# Side-chain changes in a minibinder against a CRAL-TRIO domain-containing protein

A site that mixes nonpolar side chains with arginines poses a double problem: a binder has to cover the hydrophobic surface while accommodating the positive charges beside it. Here such a site lies on helices of a CRAL-TRIO domain-containing protein from Chloroflexota, and the design is a 76-residue minibinder.

Target sequence, possibly a single domain: MGLSVDWGNIEETFIVVKLDLRWSYDDYQQAIALVLQGIRSKNHPVDVIIDVRKAMSNPPNLIGICRDAITKFSHFDTRIVVISNSLFWQTLYSTVQRMMPNMVVDICFTASVDESYTLIEEAQERRRHNHDNNNMARLN

Starting binder: SRYIPASRFGSVDNLVDELRENLEDALDARGIEVSDDEMEDAVDELRPPARLVFAVGGVTEDDKRDFVDGAVERLR

Predicted complex (target, then binder):
């Protein structure tokens, strides 16, 4: 398979997807199914890092793949962090997103692996803070 | 949905022209009137997706239609 899908940590709070040099539409279909299964398998939010830095030969229906991914992720409290060395992936996303104005996705782009972990931790910390505030309000 | 290679359009400008015509038809069908300036702005906003079609190599008929539908919604 021209990409990999793995848990990013022992706690299984985020998934790491890595695109290889060449990947296909069928590879995408298998990967998105695994990612969504991972998200649904937990009683807590699961975030996603997508490392696209090795991808040099993308499938021809990339716009459709992007639209399908936005549709599917819009149903979950999931932060998506894309690790990219170029503006191509951000441009693809922003262009496709404009034809889907009613679908909200929490997505960030970075060139830094270390920043990608920081962005995931930020989302997880925000959720812990919101949960603690709700519990304190209920006790009061 | 049928995939259309970018080469079928010939150029970014040709695709923008086709999207403009589709936008005009969609607005007419819905009875939405826009000023010349609003139309020019909407057509300018179709240029990035047209360039994207050439950058990725093509587009499906459904995605091409969605570019136009998105432009209609921004003008509503």
């Amino acid at each position: 398979m021209g990409l990999s899908v793995d848990w990013g940590n022992i706690e299984e709070t985020f998934i790491v997807v890595k695109l290889d040099l060449r990947w296909s539409y069928d590879d995408y279909q298998q990967a998105i199914a695994l990612v969504l299964q991972g998200i649904r398998s937990k009683n807590h939010p699961v975030d996603v890092i997508i490392d696209v830095r090795k991808a040099m030969s993308n499938p021809p229906n990339l716009i459709g793949i992007c639209r399908d991914a936005i549709t599917k992720f819009s149903h979950f409290d999931t932060r998506i962090v894309v690790i990219s060395n170029s503006l191509f992936w951000q441009t693809l996303y922003s262009t496709v997103q404009r034809m889907m104005p009613n679908m909200v996705v929490d997505i960030c782009f970075t060139a830094s692996v270390d920043e990608s972990y920081t962005l995931i931790e930020e989302a997880q910390e925000r959720r812990r803070h919101n949960h603690d505030n709700n519990n304190m309000a209920r006790l009061n | 949905s049928r995939y259309i290679p970018a080469s079928r359009f010939g150029s970014v400008d040709n695709l923008v022209d086709e999207l403009r015509e589709n936008l005009e038809d969609a607005l007419d069908a819905r009875g939405i009137e826009v000023s010349d300036d609003e139309m020019e702005d909407a057509v300018d906003e179709l240029r990035p997706p047209a360039r994207l079609v050439f950058a990725v190599g093509g587009v499906t008929e459904d995605d091409k239609r969605d570019f136009v539908d998105g432009a209609v919604e921004r003008l509503r």

All structures and outcomes are computed predictions, and none has been confirmed by experiment.

At the start, P49, L52 and V56 on binder helix 2 together cover target L62, I63, F88, L92 and T95. On binder helix 3, D63 and D66 form salt bridges with target R67, F67 lies against target M99, and R74 hydrogen-bonds to the backbone of target R98. Binder Y3, on strand 1, meets target P60. All mutations are in the binder.

## Step 1: V53I and V56F

With V53I and V56F, predicted affinity is lower than at the start. On helix 2, V53 only grazes target I63, while V56 sits against target L62, I63 and F88. The larger side chains may crowd this patch, but the variant cannot be placed reliably and is dropped.

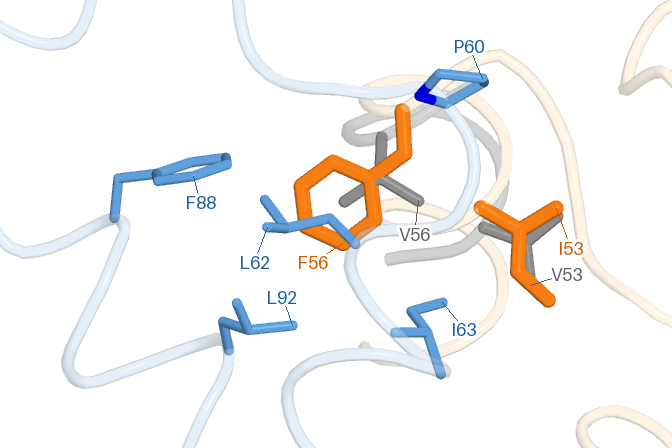
V56F and V53I near target L62, I63 and F88, with old side chains gray, new ones orange and target residues blue. Here and below, any dashes link polar atoms that lie close in one sampled model; a bond that most other predictions lack is treated as absent in the text.

## Step 2: L52I and F67Y

L52I and F67Y greatly improve the modelled interface. L52 touches target I63, L92 and T95, whereas I52 touches F88, T91 and L92. Binder Y67 keeps the contact with target M99 and adds T95 and R98. Binder D63 also reaches target M99 but loses a hydrogen bond to the backbone of target G64, and binder Y3 leaves target P60.

Isoleucine's branching may fit the nonpolar patch better, and tyrosine's polar tip may suit its edge, although their effects cannot be separated. Both mutations are carried forward.

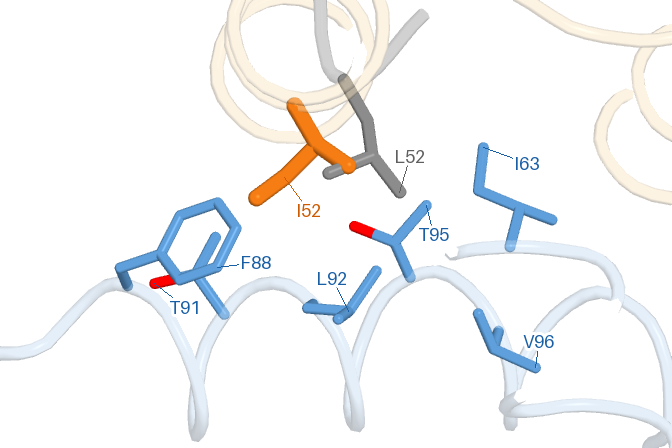
L52I among target I63, F88, T91, L92 and T95.

## Step 3: E45D and V59T

Predicted binding is strongly reduced by E45D with V59T. In the best design so far, E45 on helix 2 forms a salt bridge with target R98, and V59 on strand 2 brushes target I63. The pair shortens the acid and puts a hydroxyl near a nonpolar residue, but no dependable complex emerges to show which matters. Neither is kept.

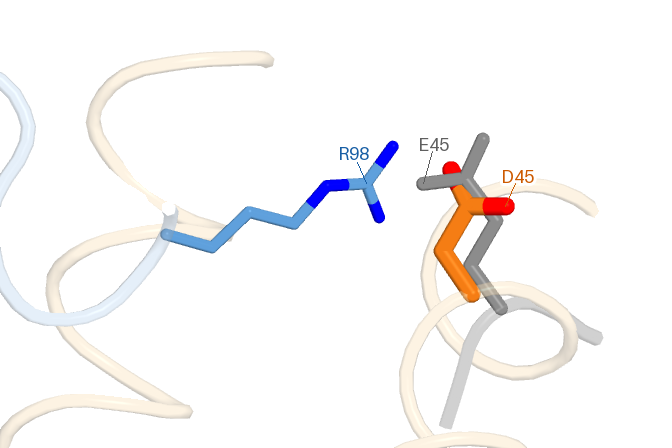
E45D beside target R98, with the variant laid onto the earlier pose.

## Step 4: T60S and D66S

The combination of T60S and D66S is predicted to be very damaging and is discarded. Binder T60, on strand 2, has no consistent target contact, while D66 pairs with target R67 and rests on M99. Losing that charge pair is a plausible cause, though the variant's placement is uncertain.

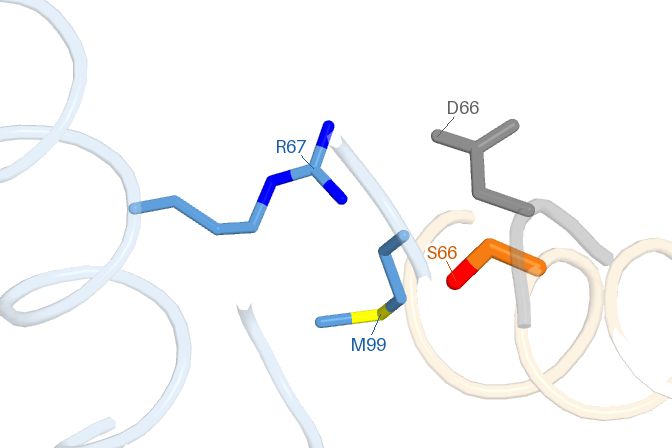
D66S with target R67 and M99.

## Step 5: N22D and R51L

Predicted affinity increases with N22D and R51L, and both are retained. Neither position 22 on helix 1 nor position 51 on helix 2 makes a lasting target contact before or after, so contacts do not explain the gain. The binder's more negative net charge might suit the site's arginines.

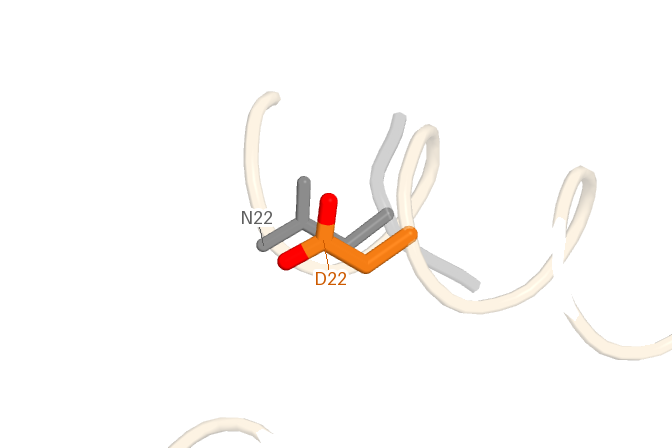
N22D, with no target residue close enough to be drawn.

## Step 6: I52T and Y67M

After I52T and Y67M, the modelled interface deteriorates sharply. T52 hydrogen-bonds to target T95 and touches I63, but gives up F88 and T91. Binder M67 retains target M99 and loses T95 and R98. Binder Y3 and R74 recover contacts from the starting design, which apparently do not make up for those lost. The pair is rejected.

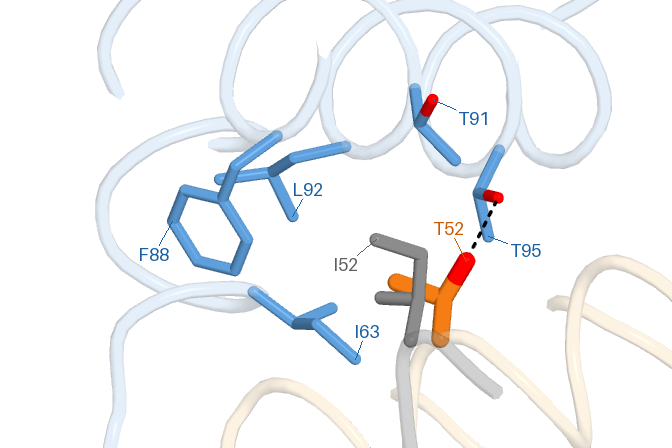
I52T with target I63, F88, T91, L92 and T95.

## Step 7: I52F and D63N

I52F with D63N gives much lower predicted affinity and is not adopted. I52 fits against target F88, T91, L92 and T95, where a ring may be too bulky. Neutral asparagine also cannot reproduce the salt bridge from binder D63 to target R67. Without a reliable bound structure, either explanation remains possible.

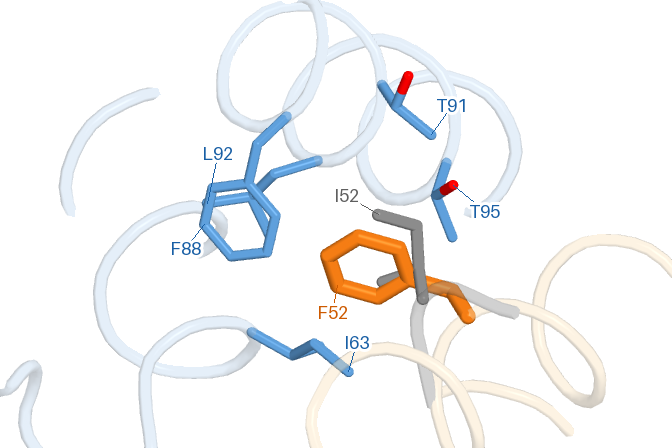
I52F facing target F88, T91, L92 and T95.

## Step 8: I52T and D66N

Predicted affinity decreases steeply with I52T and D66N, so neither is kept. T52 again gains a hydrogen bond to target T95 and loses F88 and T91. N66 stays on target M99 but has no salt bridge to R67. Binder Y67 and R74 no longer lie against target R98, while binder Y3 meets target P60 and N61. Both T52 variants suggest that the hydrogen bond is a poor exchange for nonpolar contact, although neither isolates it.

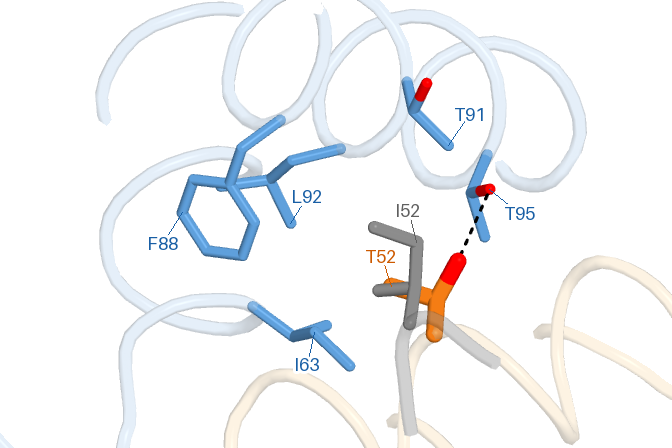
I52T near target F88, T91, L92 and T95.

## Step 9: P49Y and I52F

P49Y and I52F together are predicted to be highly damaging and are set aside. P49 rests on target T95, one helical turn from where I52 meets target F88, T91 and L92. Aromatic rings at both positions may hold helix 2 off the surface, but the new contacts cannot be assigned with confidence.

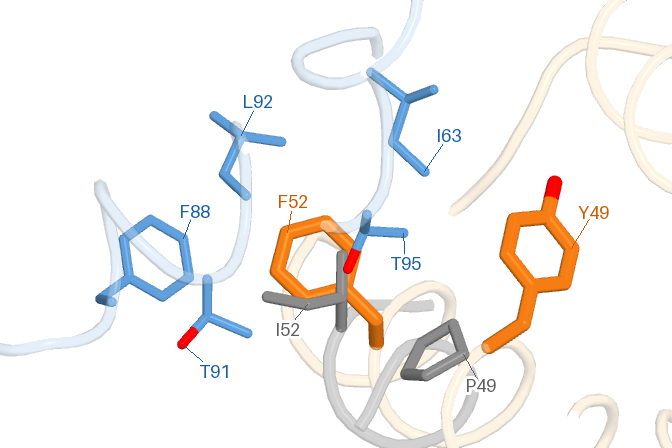
I52F and P49Y beside target F88, L92 and T95.

## Step 10: I52R and V56N

With I52R and V56N, predicted binding is greatly reduced. I52 and V56 cover a largely nonpolar patch that includes target L62, I63, F88 and L92, where burying a charge and an amide is probably costly. The variant has no well-defined position on the target and is dropped.

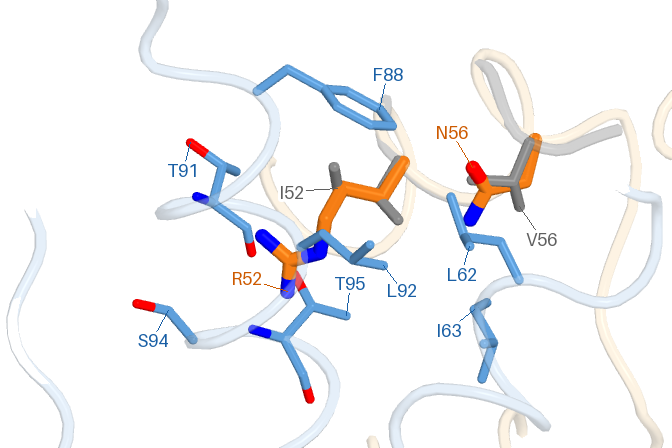
V56N and I52R laid onto the earlier pose, near target L62, I63, F88 and L92.

## Step 11: D63R and Y67A

D63R and Y67A produce a large decrease in predicted affinity and are rejected. The first replaces an acid paired with target R67 by a like charge, and the second removes the ring covering target T95, R98 and M99. Repulsion and lost packing could both contribute, though the modelled complex is too uncertain to tell.

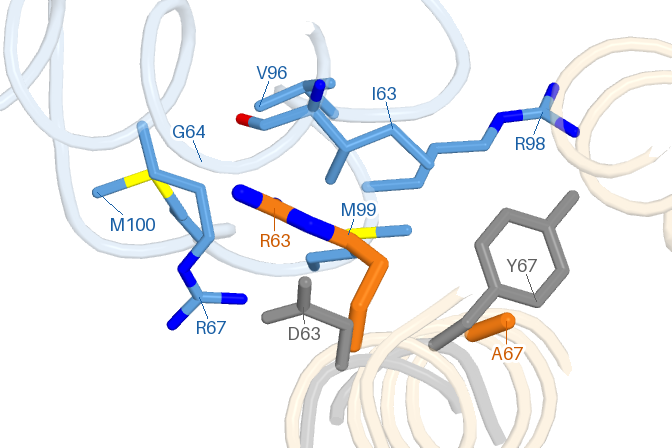
D63R and Y67A laid onto the earlier pose, with target I63, R67, R98 and M99.

## Step 12: V59F and A71I

V59F with A71I is predicted to be advantageous, and this variant becomes the best design so far. V59 lies against target I63, which F59 only skims, and position 71 on helix 3 has no persistent target contact in either form. Binder E45 now also packs against target R98, while binder D63 leaves target I63. These small shifts do not clearly explain the gain, which may come from packing within the binder.

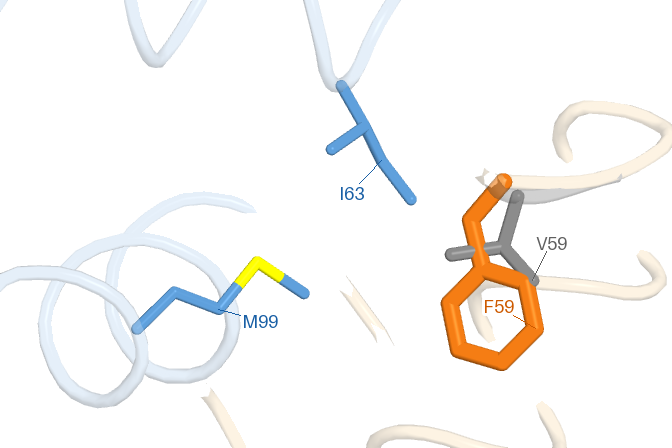
V59F with target I63 and M99.

## Step 13: E45R and V56T

The modelled interface deteriorates with E45R and V56T. R45 places a positive charge near target R98, where E45 forms a salt bridge. T56 keeps valine's contacts with target L62 and F88 but loses I63. Charge repulsion and a hydroxyl on a nonpolar surface are both plausible costs, and neither mutation is retained.

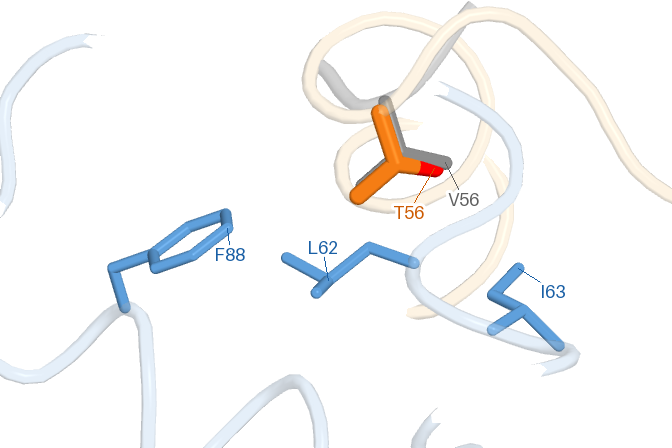
V56T against target L62, I63 and F88.

## Step 14: I52H and V53I

Predicted affinity is far lower with I52H and V53I, which are discarded. I52 at this point contacts target I63, F88, T91 and L92, and V53 just reaches I63. A flat, polar histidine probably suits this patch poorly, but no trustworthy placement shows it, and V53I may contribute.

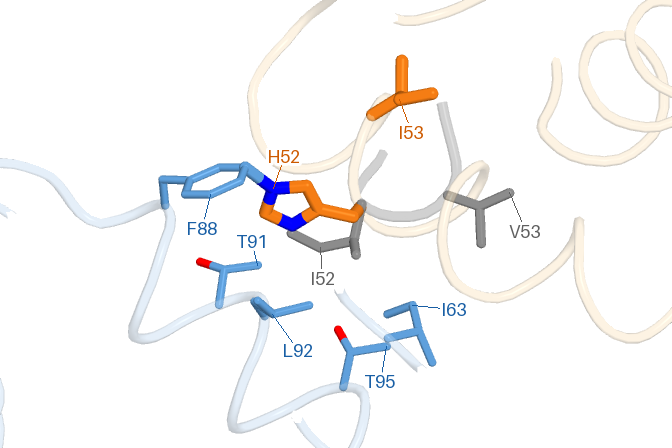
I52H and V53I near target I63, F88, T91 and L92.

## Step 15: E45D and P49K

E45D and P49K markedly reduce predicted binding and are not kept. E45 pairs with target R98, and P49 touches target T95. Lysine would bring positive charge near that arginine, a possible penalty, although the variant's binding geometry is unresolved.

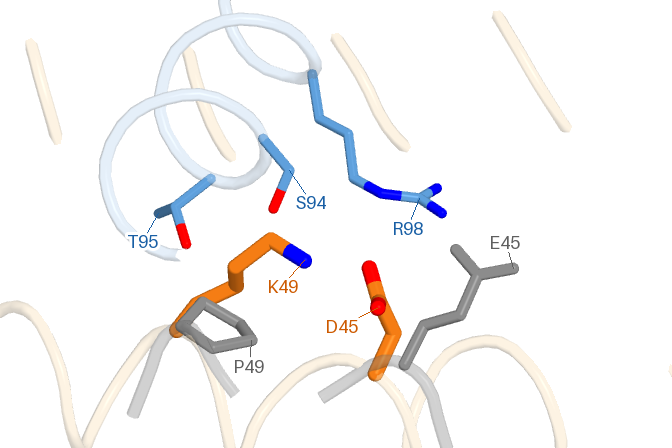
P49K and E45D with target S94, T95 and R98.

## Step 16: I52M and D66M

With I52M and D66M, the modelled interface deteriorates severely, and the pair is dropped. M52 gains target T95 but loses F88. M66 lies against target R67, M99 and M100 without a salt bridge. Among other shifts, binder Y67 loses target T95 and binder Y3 returns to target P60. Flexible nonpolar chains appear not to replace the branched side chain and the charge pair.

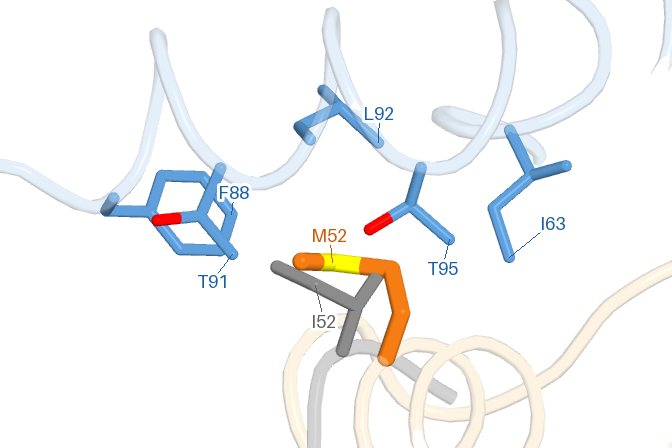
I52M among target I63, F88, T91, L92 and T95.

## Step 17: F59I and D66W

F59I with D66W is predicted to be strongly damaging. I59 only grazes target P60 and I63. W66 spreads over target R67, V96, M99 and M100, but the salt bridge is gone. The binder shifts on the target, and its I52 trades target F88 and T91 for T95. Wider coverage at position 66 apparently does not offset these losses, and the variant is rejected.

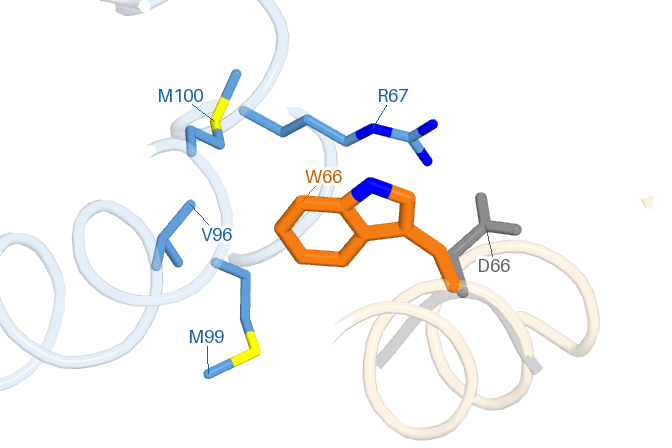
D66W with target R67, V96, M99 and M100, the old binder laid onto the new pose.

## Step 18: E45D and P49F

E45D and P49F leave predicted binding essentially unchanged, so the best design so far stands. D45 keeps the salt bridge to target R98 but loses its packing there, as does binder R74 its own packing on that arginine. F49 retains target T95 and adds M99, while binder I52 exchanges target F88 for T95. Tolerance of aspartate here points toward V59T and P49K as the liabilities in steps 3 and 15, unless F49 compensates for it.

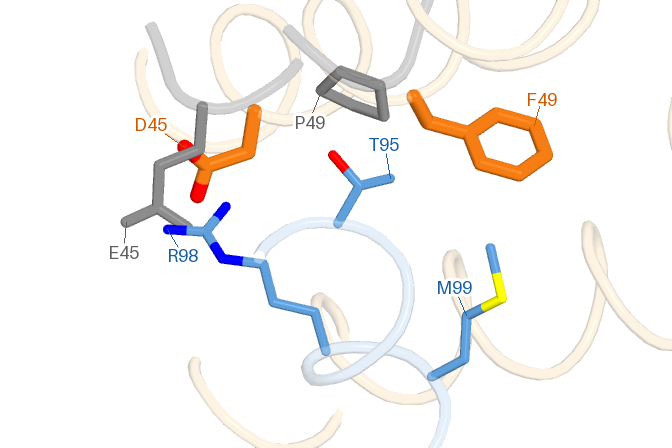
P49F and E45D beside target T95, R98 and M99.

## The resulting design

The best design overall comes from step 12 and carries N22D, R51L, L52I, V59F, F67Y and A71I. Its interface is modelled with confidence, and its predicted affinity is much higher than at the start.

Final binder: SRYIPASRFGSVDNLVDELREDLEDALDARGIEVSDDEMEDAVDELRPPALIVFAVGGFTEDDKRDYVDGIVERLR

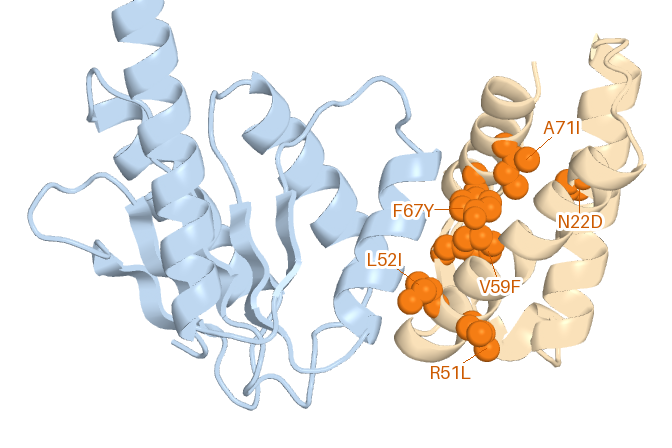
The final complex, with the target pale blue, the binder pale orange and side chains that differ from the start as orange spheres.

## What the predictions favor

On helix 2, the predictions favor compact, branched nonpolar residues, with binder I52 and V56 covering target L62, I63, F88, T91 and L92. Binder P49 rests on target T95, and phenylalanine is tolerated there alongside E45D. On helix 3, they favor a tyrosine at binder position 67, spanning target T95, R98 and M99. Acids are preferred opposite the arginines: binder D63 and D66 for target R67, and binder E45 for target R98.

The predictions argue against aromatic or polar residues at binder positions 52 and 56, methionine at 52, loss of the ring at 67, loss of the acid at 63 or 66, and positive charge at 45, 49 or 63. Because mutations are always paired, each single-position preference is an inference.